# Shaping a nanobody against Alba

A leucine on a helix of the DNA/RNA-binding protein Alba sits at the heart of this binding site, with aromatic and aliphatic side chains of a nanobody gathered around it. All structures and binding outcomes described here are computed predictions, and none comes from an experiment.

Target sequence: MAEKINETGKKKDDNVIFVGKKGVMAYVLATVTQFNESDEVVIKARGRSINRAVDVAEIVRNRFVVGAVPSVEIGTEEIKGDDGTVNVSTIEITLTKI

Starting nanobody: EVQLLESGGGEVQPGGSLRLSCAASGFTLGNYIMSWYRQAPGKQREWVSTILDDDGTHYAESVKGRFTISRDNAKNTLYLQMSSLRAEDTAVYYCAKFQIIRGRNDVGFYFYWGQGTLVTVKP

Predicted starting complex, target first:
């Protein structure tokens, strides 16, 4: 499977949590568990899930992995919806533990 | 009113065991995500363990294999069974309830804390 290689050489999906429809704490605990294997975790979301992704990041860095530093990137993706192609806002929140 | 009351702390020898209890009132404990935290003198309060509302359990790396979180919904009580205790486990242990608080257009979160129970592992 071809994938884009970033400068750090990190494997895609090894440190990525994609926020969907589960409760906030499920994603929080998944993020915390990932920090056992990585010093950096990327929380991704789009559309209506963006608010939840911010909640996840804030709960993690304030209550679980205290002091983790957030870095945020926003973007736009085209996706196929019920009414054809639509633009959806995206967020990537990278938490780095010190 | 939400109240959490920890008990079961005390002095123990290295390698010993203790069971902590957290009696909850003002809410049904089994419907909420519950956690244990601890705070040693001069240190930040740190996460120890969480039990989800589906009974899934999670542990900080430093306590995996030695601590077990559980609850008894009939008694409305959360437990932390601690074994193989070490000097670095000495701390005040806190029960915590996590709650999402929804406003009109906002989602907030809140942690409710108990008063704590002291665990001392003798050197």
């Amino acid at each position: 499977m071809a994938e884009k290689i970033n400068e750090t050489g990190k494997k895609k999906d090894d440190n990525v949590i994609f926020v969907g429809k589960k409760g906030v704490m499920a994603y929080v605990l998944a993020t915390v568990t990932q920090f056992n294997e990585s010093d950096e975790v990327v929380i991704k979301a789009r559309g209506r899930s963006i608010n939840r992704a911010v909640d996840v990041a804030e709960i993690v860095r304030n209550r679980f992995v205290v002091g983790a530093v957030p870095s945020v990137e926003i973007g736009t993706e085209e996706i196929k919806g019920d009414d054809g192609t639509v633009n959806v806002s995206t967020i990537e929140i990278t938490l780095t533990k010190i | 009113e939400v109240q959490l009351l920890e008990s079961g702390g005390g002095e123990v020898q290295p390698g010993g065991s203790l069971r902590l209890s957290c009696a909850a009132s003002g809410f049904t404990l089994g419907n909420y995500i519950m956690s244990w935290y601890r705070q040693a003198p001069g240190k930040q309060r740190e996460w120890v363990s969480t039990i989800l509302d589906d009974d899934g359990t999670h542990y900080a790396e430093s306590v995996k294999g030695r601590f077990t979180i559980s609850r008894d919904n009939a008694k409305n009580t959360l437990y932390l069974q601690m074994s193989s205790l070490r000097a670095e486990d000495t701390a005040v242990y806190y029960c915590a309830k996590f709650q999402i608080i929804r406003g009109r257009n906002d989602v907030g979160f809140y942690f409710y804390w108990g008063q704590g129970t002291l665990v001392t592992v003798k050197p």

Residues are numbered sequentially along each chain, not by an antibody scheme. The leucine is Alba's L29, contacted by the binder's framework residue W47 and by T50, L52 and H58 of CDR2, the second binding loop. Target M25 meets binder I33, L52 and F98, while target I59 meets the CDR3 phenylalanines F98, F109 and F111. In the framework, Y37 hydrogen-bonds to the backbone of target R63, and E61 to target N36.

Each variant is made from the working design, the best so far, beginning with this nanobody.

## 1. R104G, F109Y, F111P

With R104G, F109Y and F111P in CDR3, predicted affinity falls sharply. Binder R104 has no steady contact to lose, but F109 rests on target I59, and F111 on I59 and R63. The variant cannot be placed reliably on Alba. Proline removes an aromatic ring and constrains the backbone, making it a plausible culprit, though its effect is not isolated.

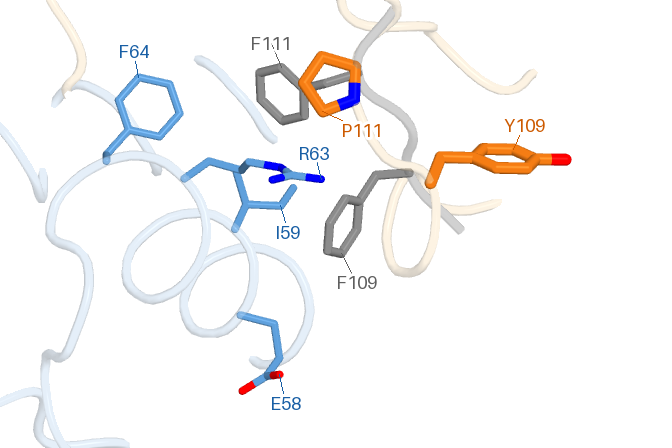
F109Y and F111P laid onto the earlier pose near target E58, I59, R63 and F64, with old side chains gray, new ones orange and target residues blue. Each close-up shows one of several predicted models, with close polar atoms joined by dashes; the text follows the consensus of the predictions, so the two can differ.

## 2. I33L, L52S, F109Y

Combining I33L, L52S and F109Y leaves predicted affinity about level. In CDR1, L33 keeps target M25 and adds L29, whereas the small S52 loses M25 and only grazes L29. Y109 still meets target I59. Elsewhere, binder F98 gains target R63 and I100 gains M25, but E61 loses its hydrogen bond to N36. Gains and losses may cancel, and the edits are not kept.

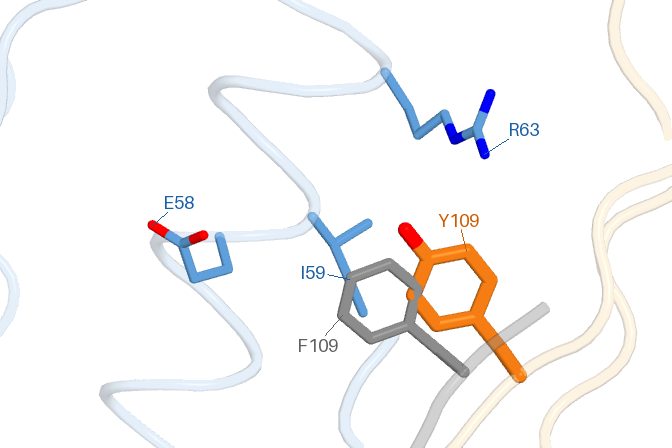
F109Y beside target E58, I59 and R63.

## 3. F98Y

The F98Y variant is predicted to bind more weakly. Binder F98 lies against target M25 and I59, and with tyrosine there is no dependable pose. Only a hydroxyl has been added, which suggests that this nonpolar spot lacks either the room or a hydrogen-bond partner for it.

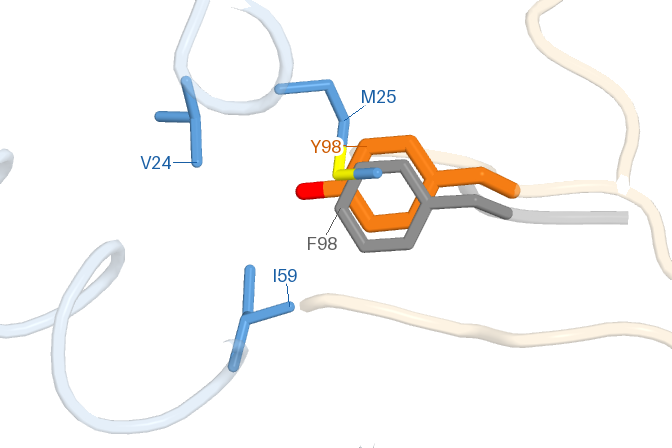
F98Y with target V24, M25 and I59.

## 4. I33T, H58Y, F109R

With I33T, H58Y and F109R, the modelled interface improves. Binder T33 retains target M25, and Y58 retains L29. R109 preserves the contact with target I59 and adds a salt bridge to target D55. Arginine suits such a boundary, offering a hydrocarbon stem to the isoleucine and a positive tip to the aspartate. That is an attractive explanation, although any of the edits may contribute. All three enter the working design.

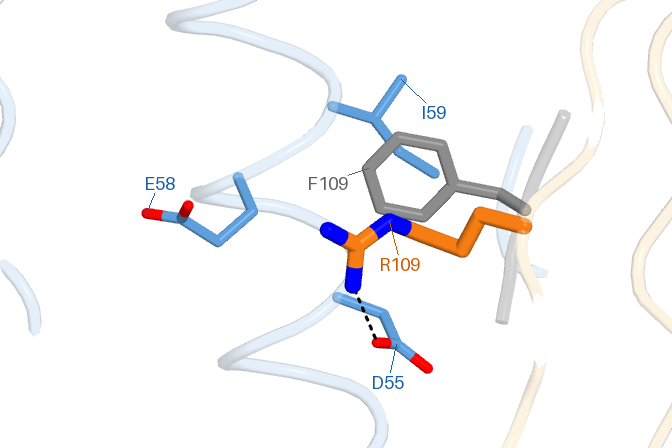
F109R beside target D55, E58 and I59.

## 5. G30S, T33I, R109L

Predicted affinity drops steeply after G30S, T33I and R109L, and no trustworthy pose emerges. Binder G30 has no steady contact, and T33I restores the starting residue beside target M25. Suspicion therefore falls on R109L: leucine might cover target I59, but it cannot pair with the charge of D55.

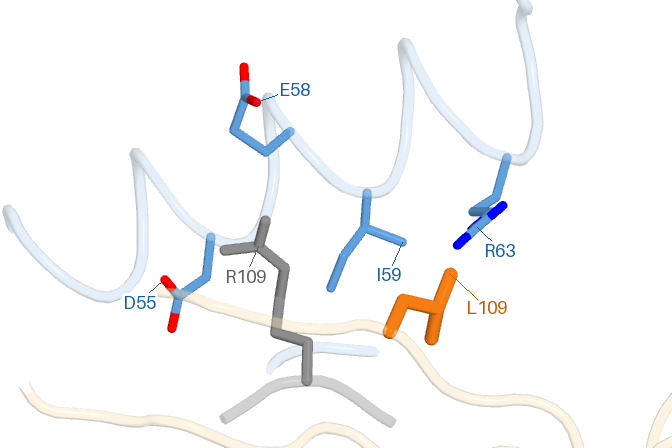
R109L with target D55, E58, I59 and R63.

## 6. T33V, L52W, F98L

The variant carrying T33V, L52W and F98L is predicted to bind far more weakly. In the working design these positions all touch target M25, with L52 also reaching L29 and F98 reaching I59. The new contacts are uncertain. Tryptophan may crowd the patch, while leucine at 98 may fill less of it than the ring does.

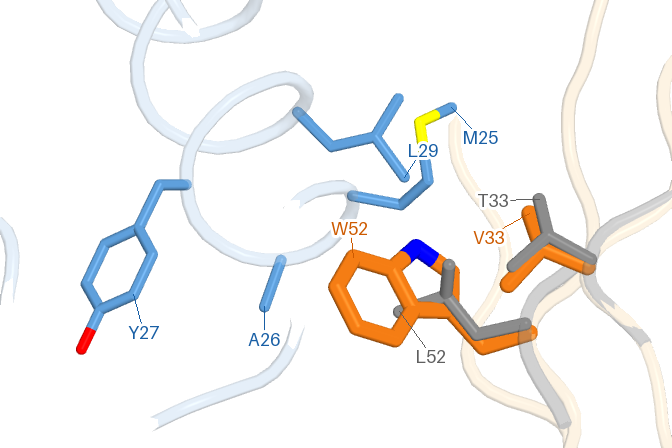
L52W and T33V laid onto the earlier pose near target M25, A26, Y27 and L29.

## 7. T33F, L52F, D106P

After T33F, L52F and D106P, the modelled interface deteriorates badly, leaving no reliable pose. Binder T33 and L52 both meet target M25, so two new rings could compete for limited space. D106 has no steady contact with Alba, but a proline there could still reshape CDR3.

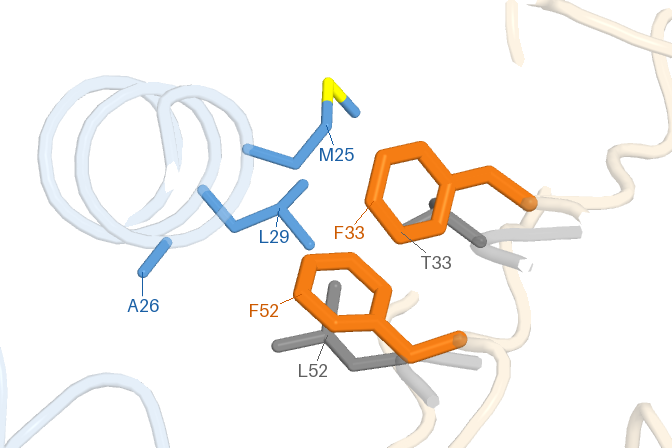
L52F and T33F beside target M25, A26 and L29.

## 8. F98M, R109N, F111E

Together, F98M, R109N and F111E bring a large fall in predicted affinity. They replace the ring against target M25 and I59, the charge paired with target D55, and the ring against target R63. Glutamate might look like a natural partner for that arginine, but no credible pose supports such a pairing. Any of these losses could matter.

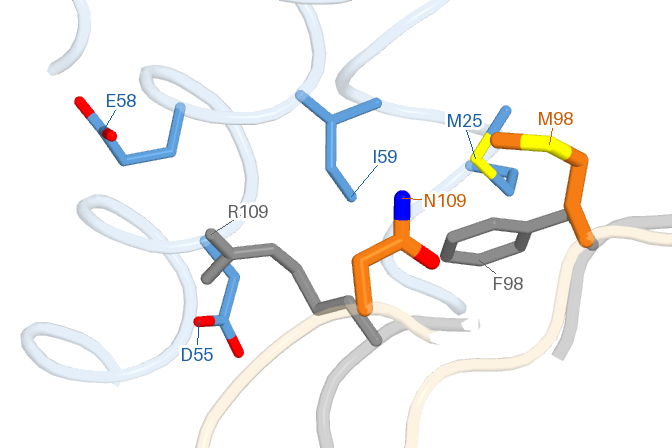
R109N and F98M with target M25, D55, E58 and I59.

## 9. T33I, L52F, Y58H

With T33I, L52F and Y58H, the nanobody is predicted to bind much more weakly, and its placement over target M25 and L29 becomes uncertain. I33 and H58 both make contacts in the starting design, so F52 is the unfamiliar element. Variants 6 and 7 also put a ring at 52, hinting at a size limit, although always alongside other edits.

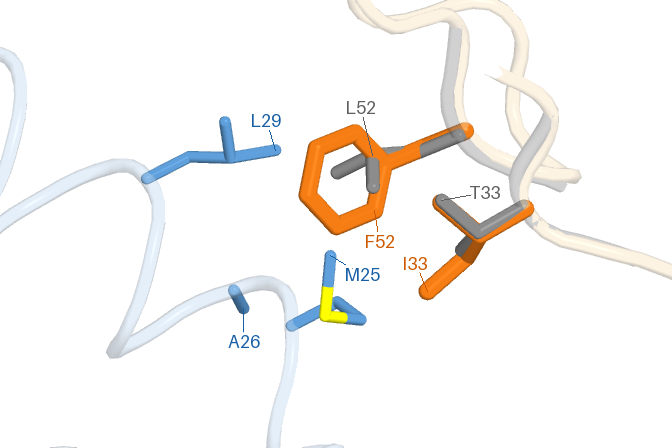
L52F and T33I laid onto the earlier pose near target M25, A26 and L29.

## 10. Y58I

Y58I alone sends predicted affinity far down. Binder Y58 leans on target L29, whereas the isoleucine variant has no well-defined pose. Hydrophobic character is apparently not enough here. Histidine and tyrosine both make this contact, so a flat ring may fit the leucine better than a branched chain does.

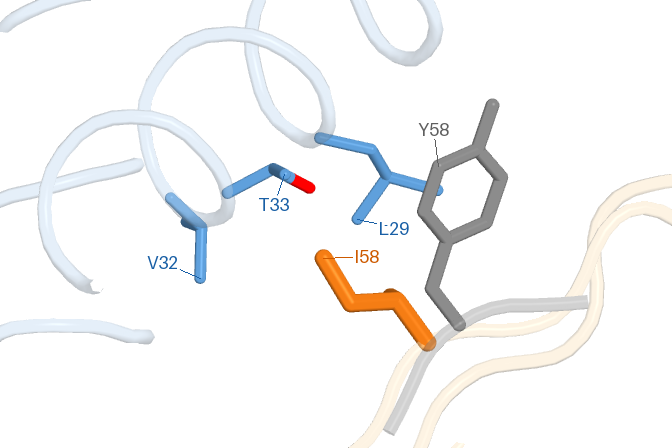
Y58I beside target L29, V32 and T33.

## 11. T33N, Y58N, I100D

The edits T33N, Y58N and I100D make the modelled interface deteriorate severely. The outgoing residues touch target M25, L29 and V24, respectively, and their replacements cannot be located with confidence. Each edit offers a strongly polar group to a nonpolar partner, probably incurring a cost for shedding water with little in return.

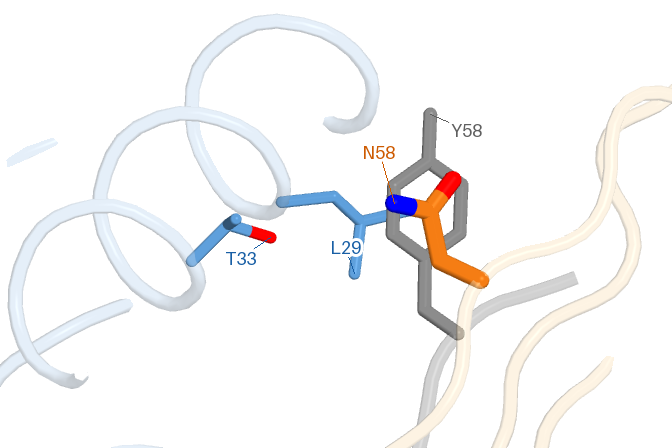
Y58N with target L29 and T33.

## 12. Y58M, V107S, F111Y

A nanobody with Y58M, V107S and F111Y is predicted to bind far more weakly, and it lacks a dependable pose. Binder V107 only brushes target N51 and D55, whereas Y58 and F111 sit against L29 and R63. Losing the ring at 58 would fit variant 10, though the other edits cannot be cleared.

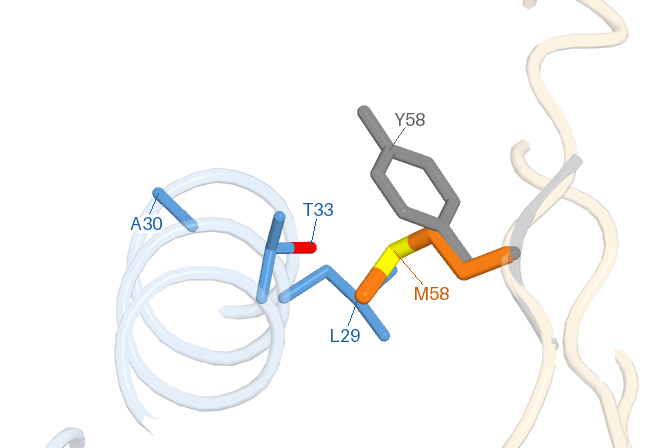
Y58M laid onto the earlier pose near target L29, A30 and T33.

## 13. I100M

With I100M, predicted affinity rises. In CDR3, I100 touches target V24, and methionine keeps that contact while extending to target D55. Its longer, unbranched side chain probably follows the surface more easily. As the only change, it earns the credit and joins the working design.

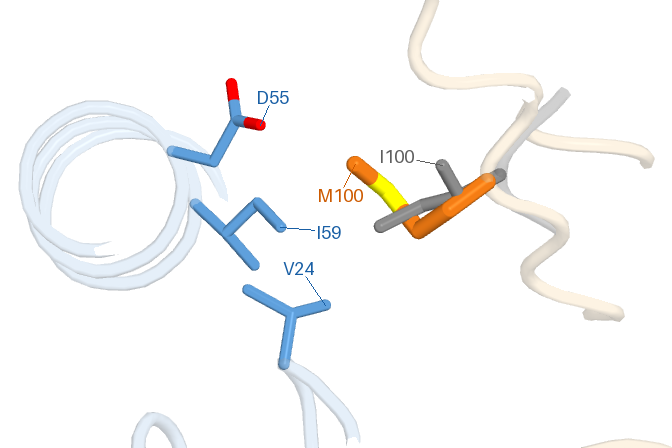
I100M beside target V24, D55 and I59.

## 14. L52R, Y58F, R102H

The combination of L52R, Y58F and R102H lowers predicted affinity greatly. Binder R102 lies near target R52, so histidine could ease repulsion between like charges. However, the binder's L52R puts a long, charged side chain where leucine meets target L29, and Y58F removes a hydroxyl from another partner of L29. Without a reliable pose, these effects remain conjecture.

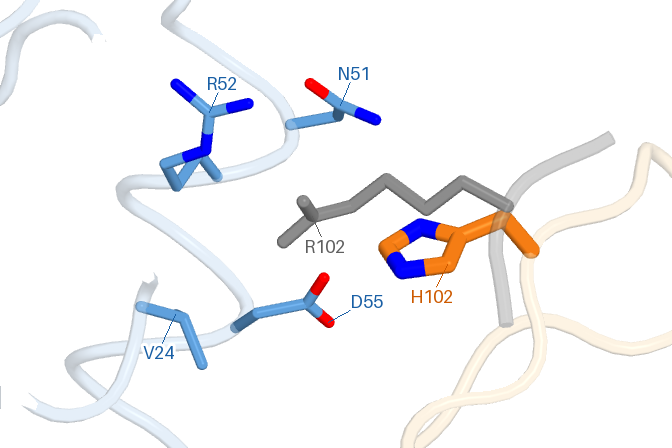
R102H laid onto the earlier pose near target V24, N51, R52 and D55.

## 15. T50L, M100N, R109Y

Under T50L, M100N and R109Y, the modelled interface deteriorates sharply. Binder L50 adds target M25 and F64 to the existing contact with L29. Meanwhile, N100 loses target D55 and scarcely reaches V24, and Y109 touches D55 and I59 without a salt bridge. The CDR3 losses may outweigh the added contact, or L50 may itself be crowded. Touching more of the target does not guarantee a better prediction.

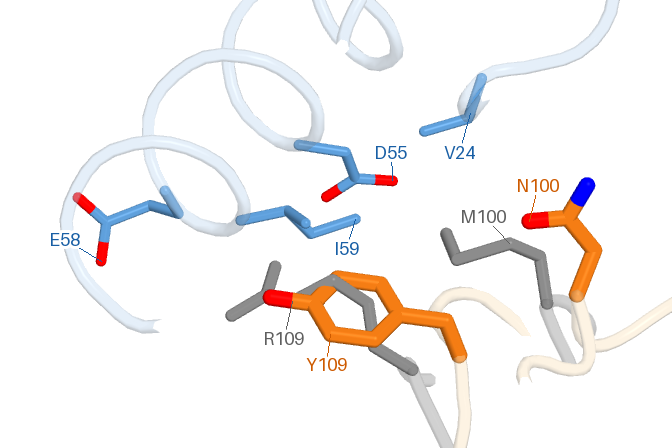
R109Y and M100N with target V24, D55, E58 and I59.

## 16. N31S, D55G, G56S

With the binder edits N31S, D55G and G56S, the design is predicted to bind more tightly. None of these CDR1 and CDR2 positions has a steady target contact before or after, and M100 even loses target V24, so the contacts do not explain the gain. A change in loop shape is one possibility. All three edits pass into the working design.

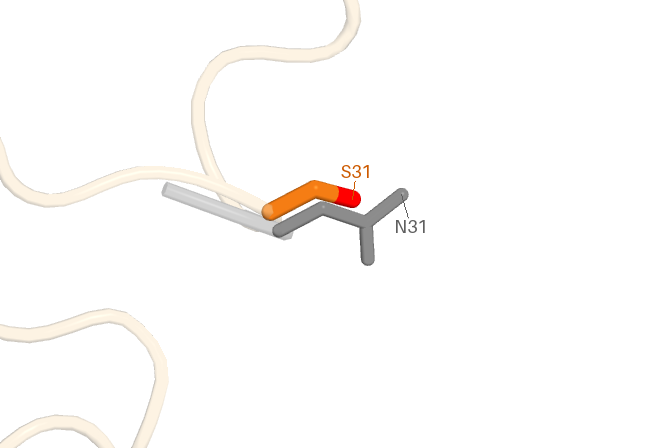
N31S, with no target residue close enough to be drawn.

## 17. N105D, D106L, Y110N

Predicted affinity falls with N105D, D106L and Y110N. These CDR3 positions make no steady contact with Alba in either design. Binder M100 regains target V24 and F111 regains I59, which leaves the decline unexplained by contacts. The working design stays as it is.

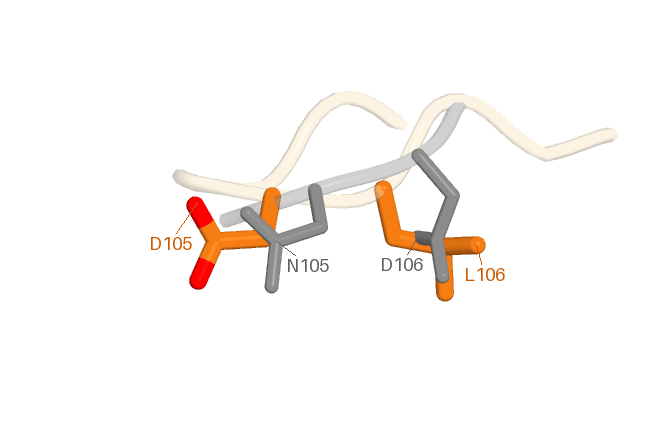
D106L and N105D, with no target residue near enough to be drawn.

## The final design and what Alba favors

The best design overall is variant 16: EVQLLESGGGEVQPGGSLRLSCAASGFTLGSYTMSWYRQAPGKQREWVSTILDDGSTYYAESVKGRFTISRDNAKNTLYLQMSSLRAEDTAVYYCAKFQMIRGRNDVGRYFYWGQGTLVTVKP

It carries N31S, I33T, D55G, G56S, H58Y, I100M and F109R. It is predicted to bind far more tightly than the starting nanobody, with moderate confidence in the modelled interface.

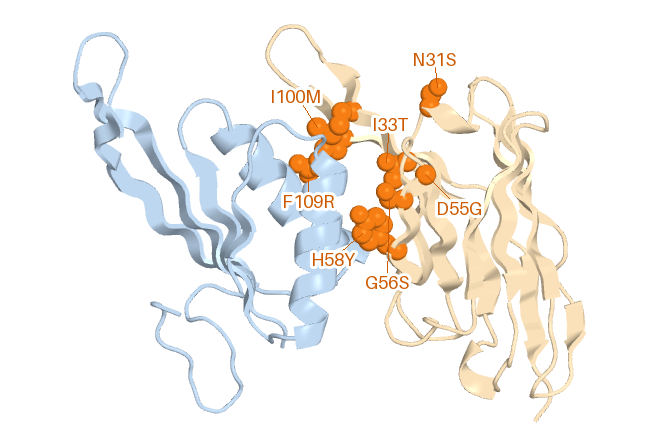
The final complex, with Alba pale blue, the nanobody pale orange and side chains that differ from the start as orange spheres.

The predictions favor a closely fitted cover over Alba's M25, L29 and I59. Binder W47, T50, L52 and Y58 surround L29, with W47 also meeting V32 and F64. The compact T33 touches M25, and F98 spans M25 and I59. Single edits support tyrosine over isoleucine at 58 and phenylalanine over tyrosine at 98. They also support flexible methionine over isoleucine at 100, although its contacts do not persist in the final model.

Around that patch, the predictions favor arginine at binder position 109, which forms a salt bridge with target D55 and lies against E58 and I59, though it is never tested alone. Aromatic Y37, F111 and W113 meet target R63, and the hydrogen bonds from Y37 to its backbone and from E61 to target N36 remain.

The changes to avoid, judging from combined edits, are large rings or a charge at binder position 52, strongly polar groups facing the hydrophobic patch, loss of the positive charge at 109, and replacement of F111. Loop positions without steady contacts also deserve care, since editing them can move predicted affinity in either direction.